Target, the ribosomal processing cysteine protease Prp from Bacillota: MIKVQIKRNNKYITQIKIKGHAQFGEYGKDLVCAGVSAVATGICNTLAKKGFLEEKKCAIILKNGNIMIDVYENDEVMQVILETLVISLESFTEDYHQYIKITYEEE

Starting binder, a nanobody: QVQLVESGGGLVQVGGSLRLSCVVSGSDSRLIAIGWYRQAPGKRREMVADIFLFDNTEYAGSVKGRFTISRDNAKKTSYLQMNNVKPEDTGVYYCRLLQPGAYWGQGTQVTVSS

Predicted structure:
Amino acid sequence: MIKVQIKRNNKYITQIKIKGHAQFGEYGKDLVCAGVSAVATGICNTLAKKGFLEEKKCAIILKNGNIMIDVYENDEVMQVILETLVISLESFTEDYHQYIKITYEEE
Amino acid sequence: QVQLVESGGGLVQVGGSLRLSCVVSGSDSRLIAIGWYRQAPGKRREMVADIFLFDNTEYAGSVKGRFTISRDNAKKTSYLQMNNVKPEDTGVYYCRLLQPGAYWGQGTQVTVSS
Repeated sequence: MIKVQIKRNNKYITQIKIKGHAQFGEYGKDLVCAGVSAVATGICNTLAKKGFLEEKKCAIILKNGNIMIDVYENDEVMQVILETLVISLESFTEDYHQYIKITYEEE
Repeated sequence: QVQLVESGGGLVQVGGSLRLSCVVSGSDSRLIAIGWYRQAPGKRREMVADIFLFDNTEYAGSVKGRFTISRDNAKKTSYLQMNNVKPEDTGVYYCRLLQPGAYWGQGTQVTVSS
């Protein structure tokens, strides 16, 4: 099961964690894993290409099949990019809730 | 401490080939955005090539088709394969990694001679 944790502060996303990404061997899991991987990778590349890593506005950690995105300094464009990731992951839960779970935390 | 160490620089003849390596230490994360920049004497440091996740690559127009950036995630290493080198390719080549901020290596000299 892929586990997603989304932290917010007054509606702004402050952290996204995606776990369980490397534990795939079942047919249905492989489809969800590929989709999550493609979306998450595209978002991470976008954050990097837009300069948010270089400007120290966020950090991305990719370790052991897990993804963590931390927001250090908010930016309106960055929030749209992060919201796109969240919406994309939520779309998977509508049809694949046995393979992906999203939890929300307010700071 | 994140550290970048370039190697593989040296003297190469016009039209020849050379392979640069950049080893990253001190980071547990997979490398997201790593690239190569170069600086010729009296000129500004310029982008040569960048590589992102899923091998999404970008090249300066002056090296496209001649240089290839790649990486080995297990070794935390980026490579710049330089083919059909030209005198204009002479300079100090720097590896750059994006972690919050930019980290730079010390550079490796590439000299193209006729």

Residues are numbered sequentially along each chain, not by an antibody scheme. The site combines a helical face of the target (T41, C44, N45, A48, K49, L53, E54), a strand (A59 to K63) and the loop residue K56. The binder's CDR1 lies along the strand, CDR2 covers the helical face, and CDR3 reaches target L53, E54 and A59. All structures and effects here come from comparing computed models, not from measurement.

Each mutant is made from the parent sequence, the best design so far. Mutations always name binder residues.

## Mutant 1: I32V + A33V + P100E

Binder I32 rests on target I60 and L62, A33 grazes target A48, and P100 lies against target A59 and Y72. Next to the starting sequence, this mutant is predicted to bind better, and it becomes the parent.

Both valines keep the old contacts, while E100 trades target Y72 for I61. Binder R96 gains a salt bridge to target E54, and Q99 a backbone hydrogen bond to target I60. Removing the proline may let CDR3 settle against the strand, though no mutation is isolated.

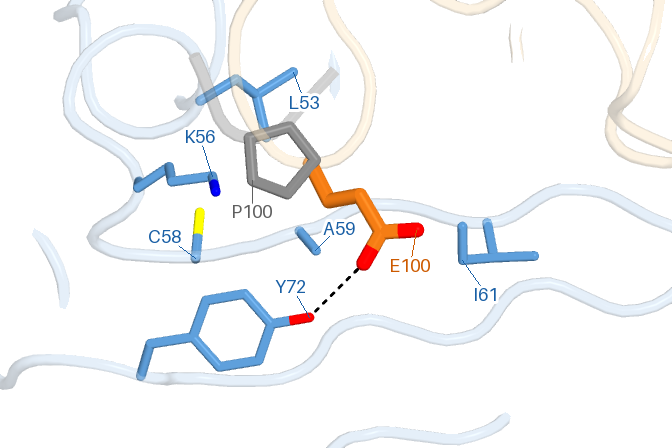
P100E near target A59, I61 and Y72, with the old side chain gray, the new one orange and target residues blue. These views use one predicted model apiece and draw its polar contacts as dashes; the text counts only contacts that most of the models share.

## Mutant 2: L53I + L98I

Binder L53 touches target T41 and L62 and hydrogen-bonds through its backbone to N45. Binder L98 covers target L53 and E54. After these mutations, predicted binding is far looser, and the parent stands.

Both isoleucines keep these partners, so the contacts explain little. Branching close to the backbone may fit poorly at either position.

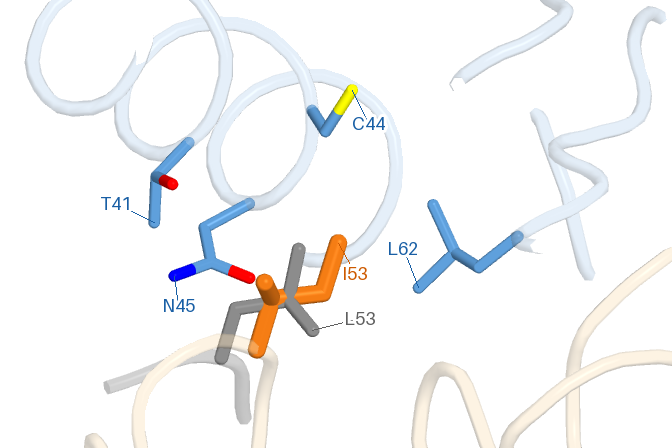
L53I beside target T41, C44, N45 and L62.

## Mutant 3: D28T + R30Y + L98I

Binder D28 forms a salt bridge with target K63, R30 touches and pairs backbones with target L62, and L98 covers target L53 and E54. For this mutant, predicted binding is lower, so it is dropped.

Y30 and I98 keep their contacts, but T28 only brushes the strand. The lost charge pair may contribute, as may the recurring L98I.

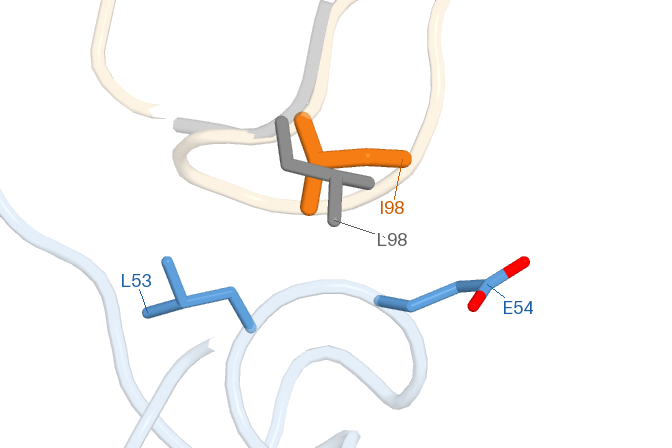
L98I beside target L53 and E54.

## Mutant 4: V32Y + L53S

Binder V32 sits on target I60 and L62, and binder L53 spans target T41, N45 and L62. The modelled interaction loses much of its strength against the parent, which is retained.

The model cannot place this binder reliably. Tyrosine may crowd one hydrophobic spot while serine leaves the other underfilled.

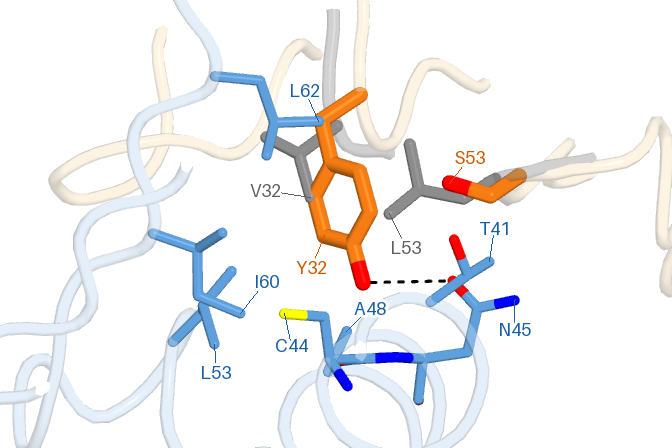
V32Y + L53S with target T41, C44, N45, I60 and L62.

## Mutant 5: F52M + G101Y

Binder F52 lies across target N45, A48 and K49, and G101 makes a backbone hydrogen bond with target L53. Given these mutations, the binder is expected to bind far worse, and neither is kept.

M52 reaches only target K49, Y101 has no lasting contact, and binder Q99 loses its bond to target I60. Losing the flat ring and the flexible glycine could each be costly.

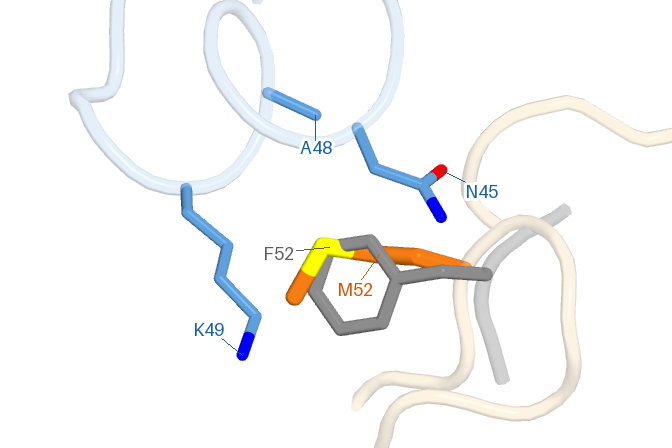
F52M over target N45, A48 and K49.

## Mutant 6: R96Y + G101K

Binder R96 pairs with target E54, and G101 bonds to the backbone of target L53. The predicted consequence for complex formation is a large loss, leaving the parent unchanged.

Neither new residue holds the target, and CDR2 sheds contacts too. Binder Y37 now hydrogen-bonds to target E54, apparently without compensating.

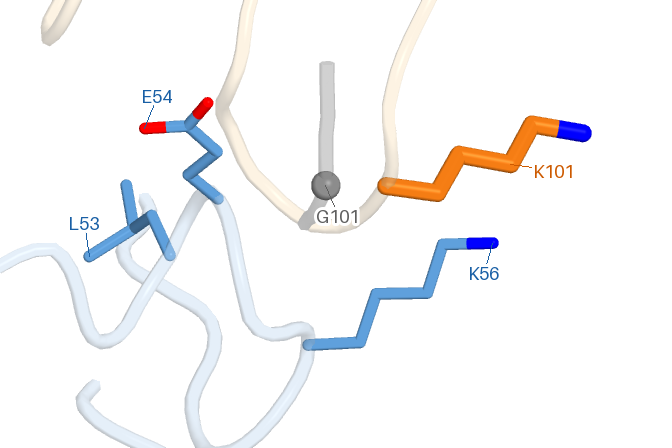
G101K near target L53, E54 and K56.

## Mutant 7: Q99G + A102P

Binder Q99 bonds to the backbone of target I60 and touches I61, while A102 has no stable contact. Compared with the parent, this mutant binds better in the prediction and replaces it.

G99 keeps the backbone bond, binder E100 adds its own to target I60, and P102 meets target K56. Glycine may let the loop approach the strand more closely while proline steadies it.

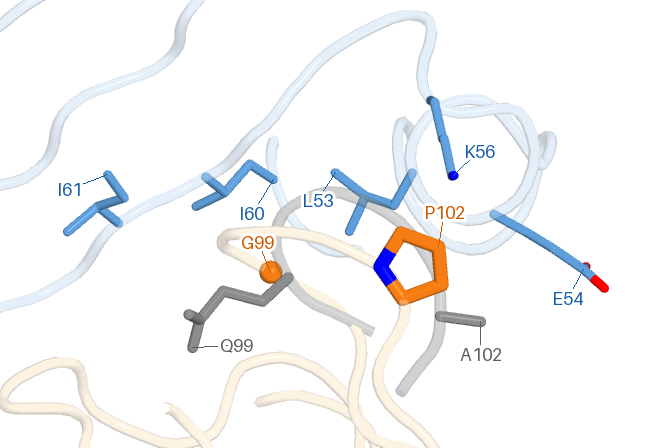
Q99G + A102P with target K56, I60 and I61.

## Mutant 8: D28L + P102S

Binder D28 now leans on target K63, and P102 on target K56. After these mutations, the binder likely binds far more loosely, so the parent stays.

L28 still meets target K63 but offers no complementary charge, and S102 hardly reaches target K56. Serine may also loosen the loop.

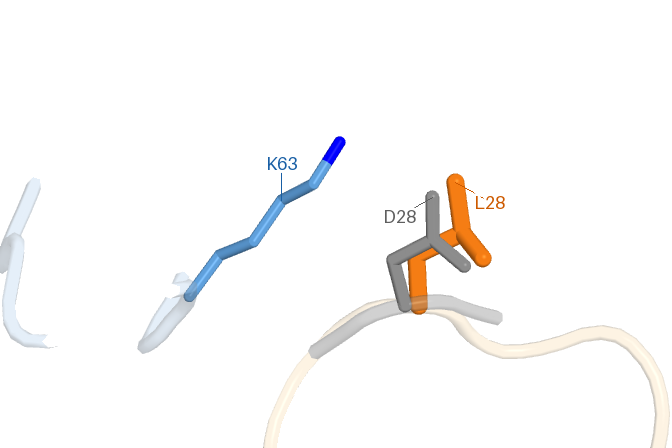
D28L beside target K63.

## Mutant 9: F52Y + G99S

Binder F52 touches target A48 and K49, and G99 pairs backbones with target I60. For this pair, computed binding is much lower, and both are discarded.

Y52 adds contact with target N45 and S99 another hydrogen bond to target I60, but binder E100 loses its bond there. Even a small side chain at 99 may shift the loop, although the tyrosine hydroxyl could also be responsible.

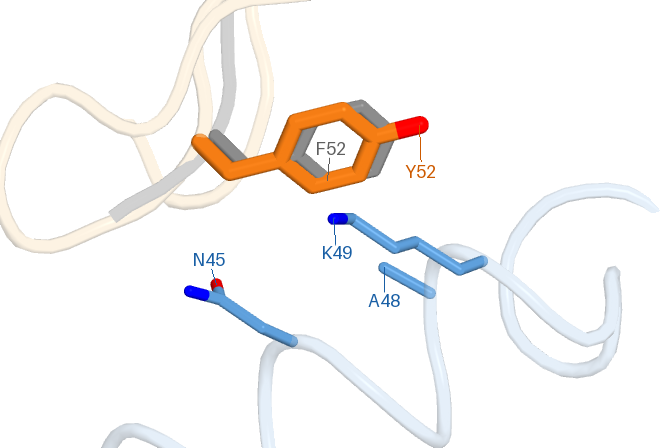
F52Y over target N45, A48 and K49.

## Mutant 10: D28S + R30Y + G99D

Binder D28 touches target K63, while R30 and G99 bond to the backbones of target L62 and I60, respectively. The predicted interaction is much weaker than the parent's, and the mutant is set aside.

S28 hydrogen-bonds to target K63 and Y30 preserves the old contacts. Neither D99 nor binder E100 bonds to target I60, suggesting that CDR3 has slipped from the strand.

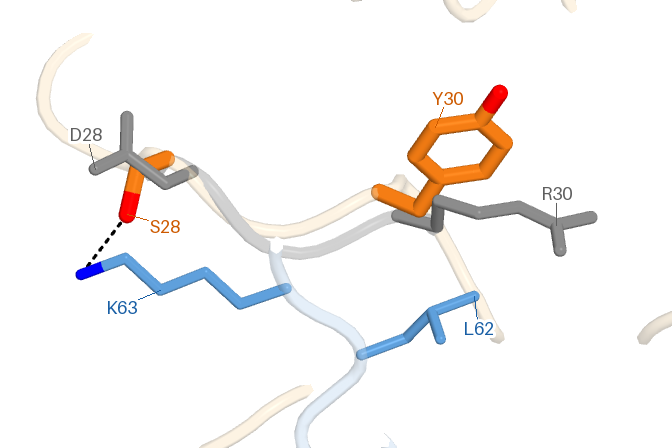
R30Y + D28S beside target L62 and K63.

## Mutant 11: L53M + E100D

Binder L53 contacts target T41, N45 and L62, and E100 bonds to target I60 and touches I61. With these mutations, the binder is expected to bind about the same, so the parent is kept.

M53 retains the backbone bond to target N45 and reaches C44, plausibly filling the space as leucine does. D100 keeps only target I61, so losing the backbone bond at 100 can be tolerated, at least alongside M53.

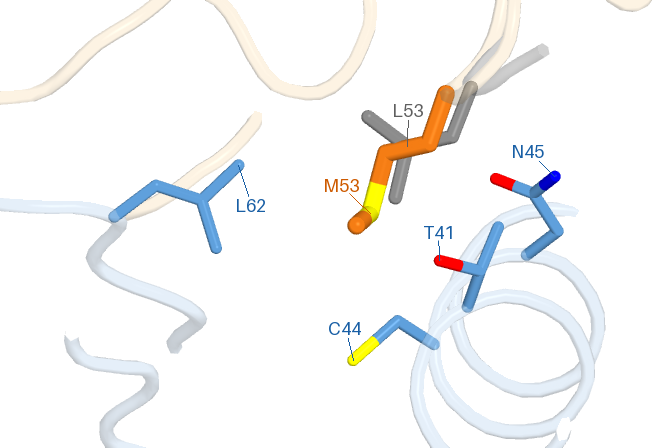
L53M among target T41, C44, N45 and L62.

## Mutant 12: L53T + L98I

Binder L53 sits between target T41, N45 and L62, and L98 on target L53 and E54. The computed effect on complex formation is a large loss, and the parent remains.

No reliable binding arrangement emerges. L98I also appears in mutants that do dock, which casts suspicion on the short, polar threonine.

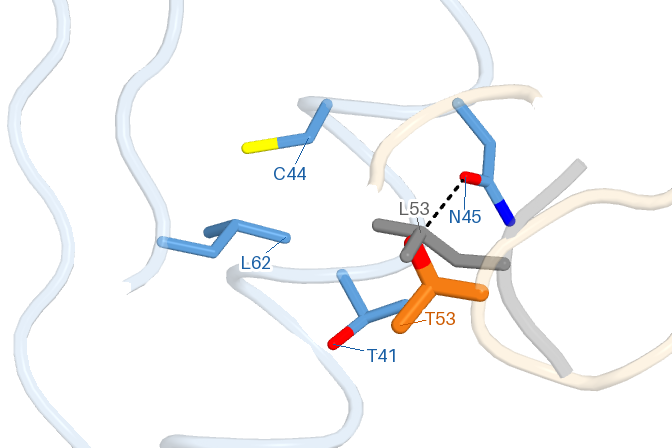
L53T with target T41, C44, N45 and L62.

## Mutant 13: S29V + R96I

Binder S29 hydrogen-bonds to the backbone of target L62, and R96 forms the salt bridge with target E54. Next to the parent, this mutant is predicted to bind far worse and is not carried forward.

V29 touches target K63 instead, and I96 loses hold of the target. Removing the hydroxyl and the positive charge probably costs useful polar pairing.

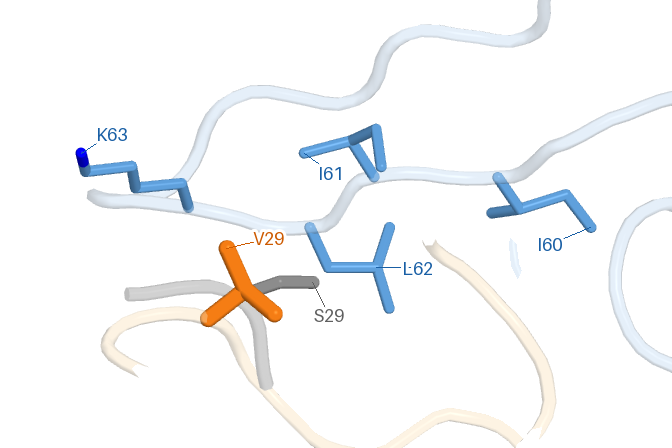
S29V along target I60, I61, L62 and K63.

## Mutant 14: F54T + G99A

Binder F54 rests on target T41, and G99 bonds to target I60. After these mutations, expected binding is much looser, so the parent holds.

T54 switches to a hydrogen bond with target N45. A99 only skims the strand, and both CDR3 backbone bonds to target I60 vanish, hinting that even a methyl group disturbs this loop position.

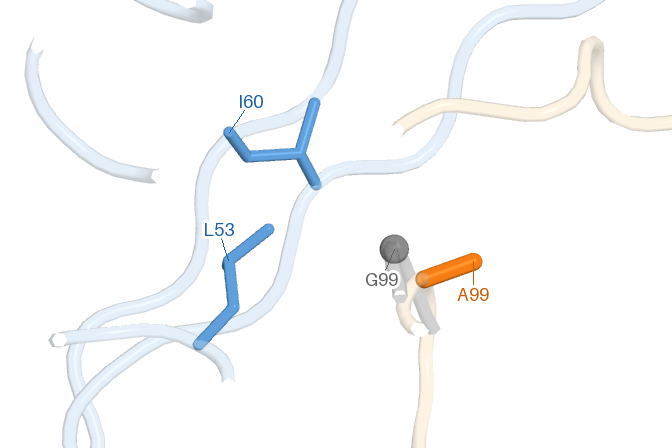
G99A near target L53 and I60.

## Mutant 15: F52W + G99Y

Binder F52 covers target A48 and K49, and G99 lies against the backbone of target I60. For this mutant, predicted binding is far lower, and the parent carries on.

The docking is too uncertain to read contacts from. Both mutations add bulk, and either may prevent a close approach.

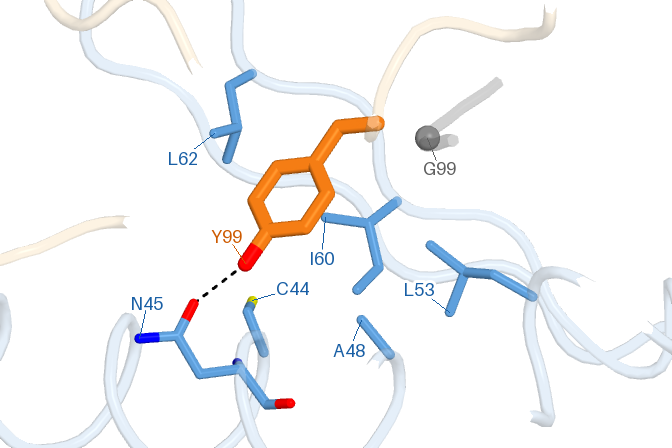
G99Y with target C44, N45, A48, L53, I60 and L62.

## Mutant 16: F54L + E58K

Binder F54 touches target T41, and E58 forms a salt bridge with target K49. The modelled interaction keeps roughly the strength of the parent, which stays in place.

L54 still covers target T41, while K58 has no persistent partner. Unless the effects cancel, neither the ring nor this salt bridge seems essential.

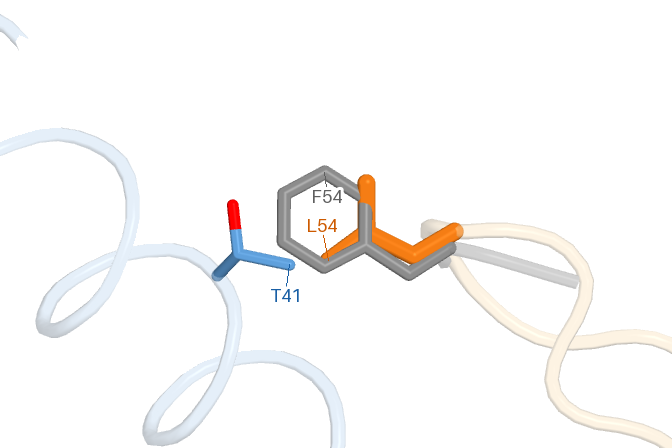
F54L beside target T41.

## Mutant 17: F52E + L53I + E100W

Binder F52 and L53 cover the helical face from target T41 to K49, and E100 holds target I60 and I61. Given these mutations, the binder is predicted to bind far worse, and none is adopted.

The model finds no dependable placement. A charge over target A48, altered branching at 53 or bulk at 100 could each be the cause.

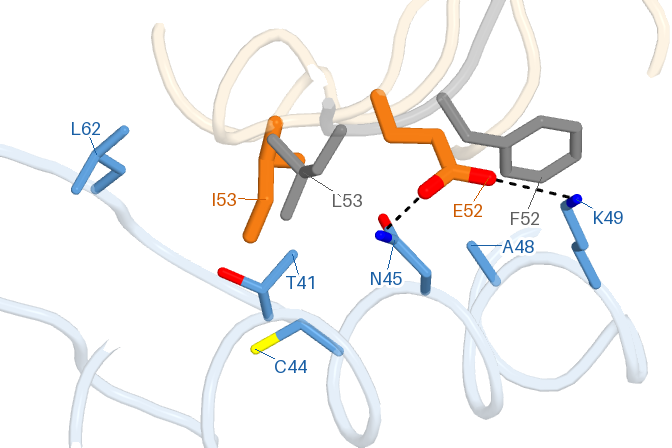
L53I + F52E with target T41, N45, A48, K49 and L62.

## Mutant 18: R30I + L31P

Binder R30 touches target L62 and pairs with its backbone, while L31 has no regular contact. The predicted consequence for complex formation is a gain, and this mutant becomes the parent.

I30 keeps the backbone bond and P31 makes no steady contact, but binder V32 now reaches target C44 and L53. The pair may reshape CDR1 so that the valine seats more deeply.

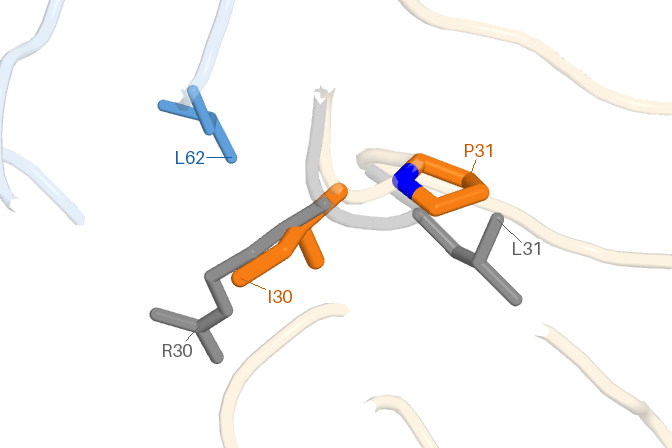
R30I + L31P beside target L62.

## The final design and what the target favors

Mutant 18 is the best overall, with a confidently modelled interface and far better predicted binding than the start. It carries R30I + L31P + I32V + A33V + Q99G + P100E + A102P.

Final sequence: QVQLVESGGGLVQVGGSLRLSCVVSGSDSIPVVIGWYRQAPGKRREMVADIFLFDNTEYAGSVKGRFTISRDNAKKTSYLQMNNVKPEDTGVYYCRLLGEGPYWGQGTQVTVSS

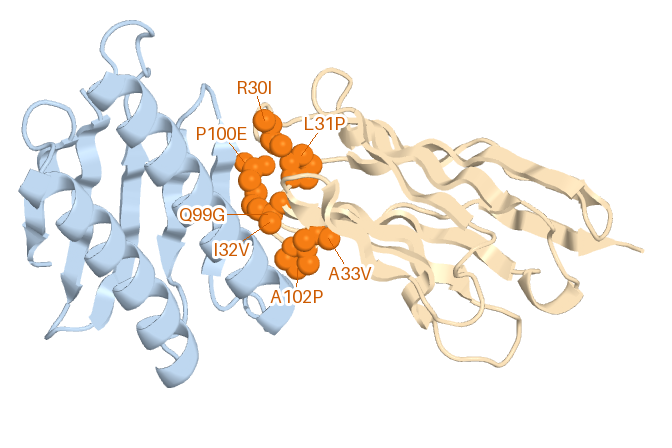
The final complex, with the target pale blue, the binder pale orange and side chains that differ from the start as orange spheres.

The predictions favor backbone pairing with the target strand, from binder position 30 to target L62 and from 99 and 100 to target I60. Glycine looks best at 99: glutamine serves in earlier parents, but every mutant that replaces the glycine falls far behind. Prolines at 31 and 102 accompany gains, possibly by shaping the loops.

On the helical face, the models favor a compact hydrophobe at binder 32, phenylalanine at 52, leucine or methionine at 53 and leucine at 98. They also favor keeping binder R96 opposite target E54, along with D28, S29 and G101. Binder 54 appears to accept leucine, and the charge at 58 seems dispensable.

The predictions argue against short polar or beta-branched residues at 53, isoleucine at 98, and added bulk at 32, 99 or 101. Because every mutant combines mutations, these preferences are inferred from patterns rather than isolated effects.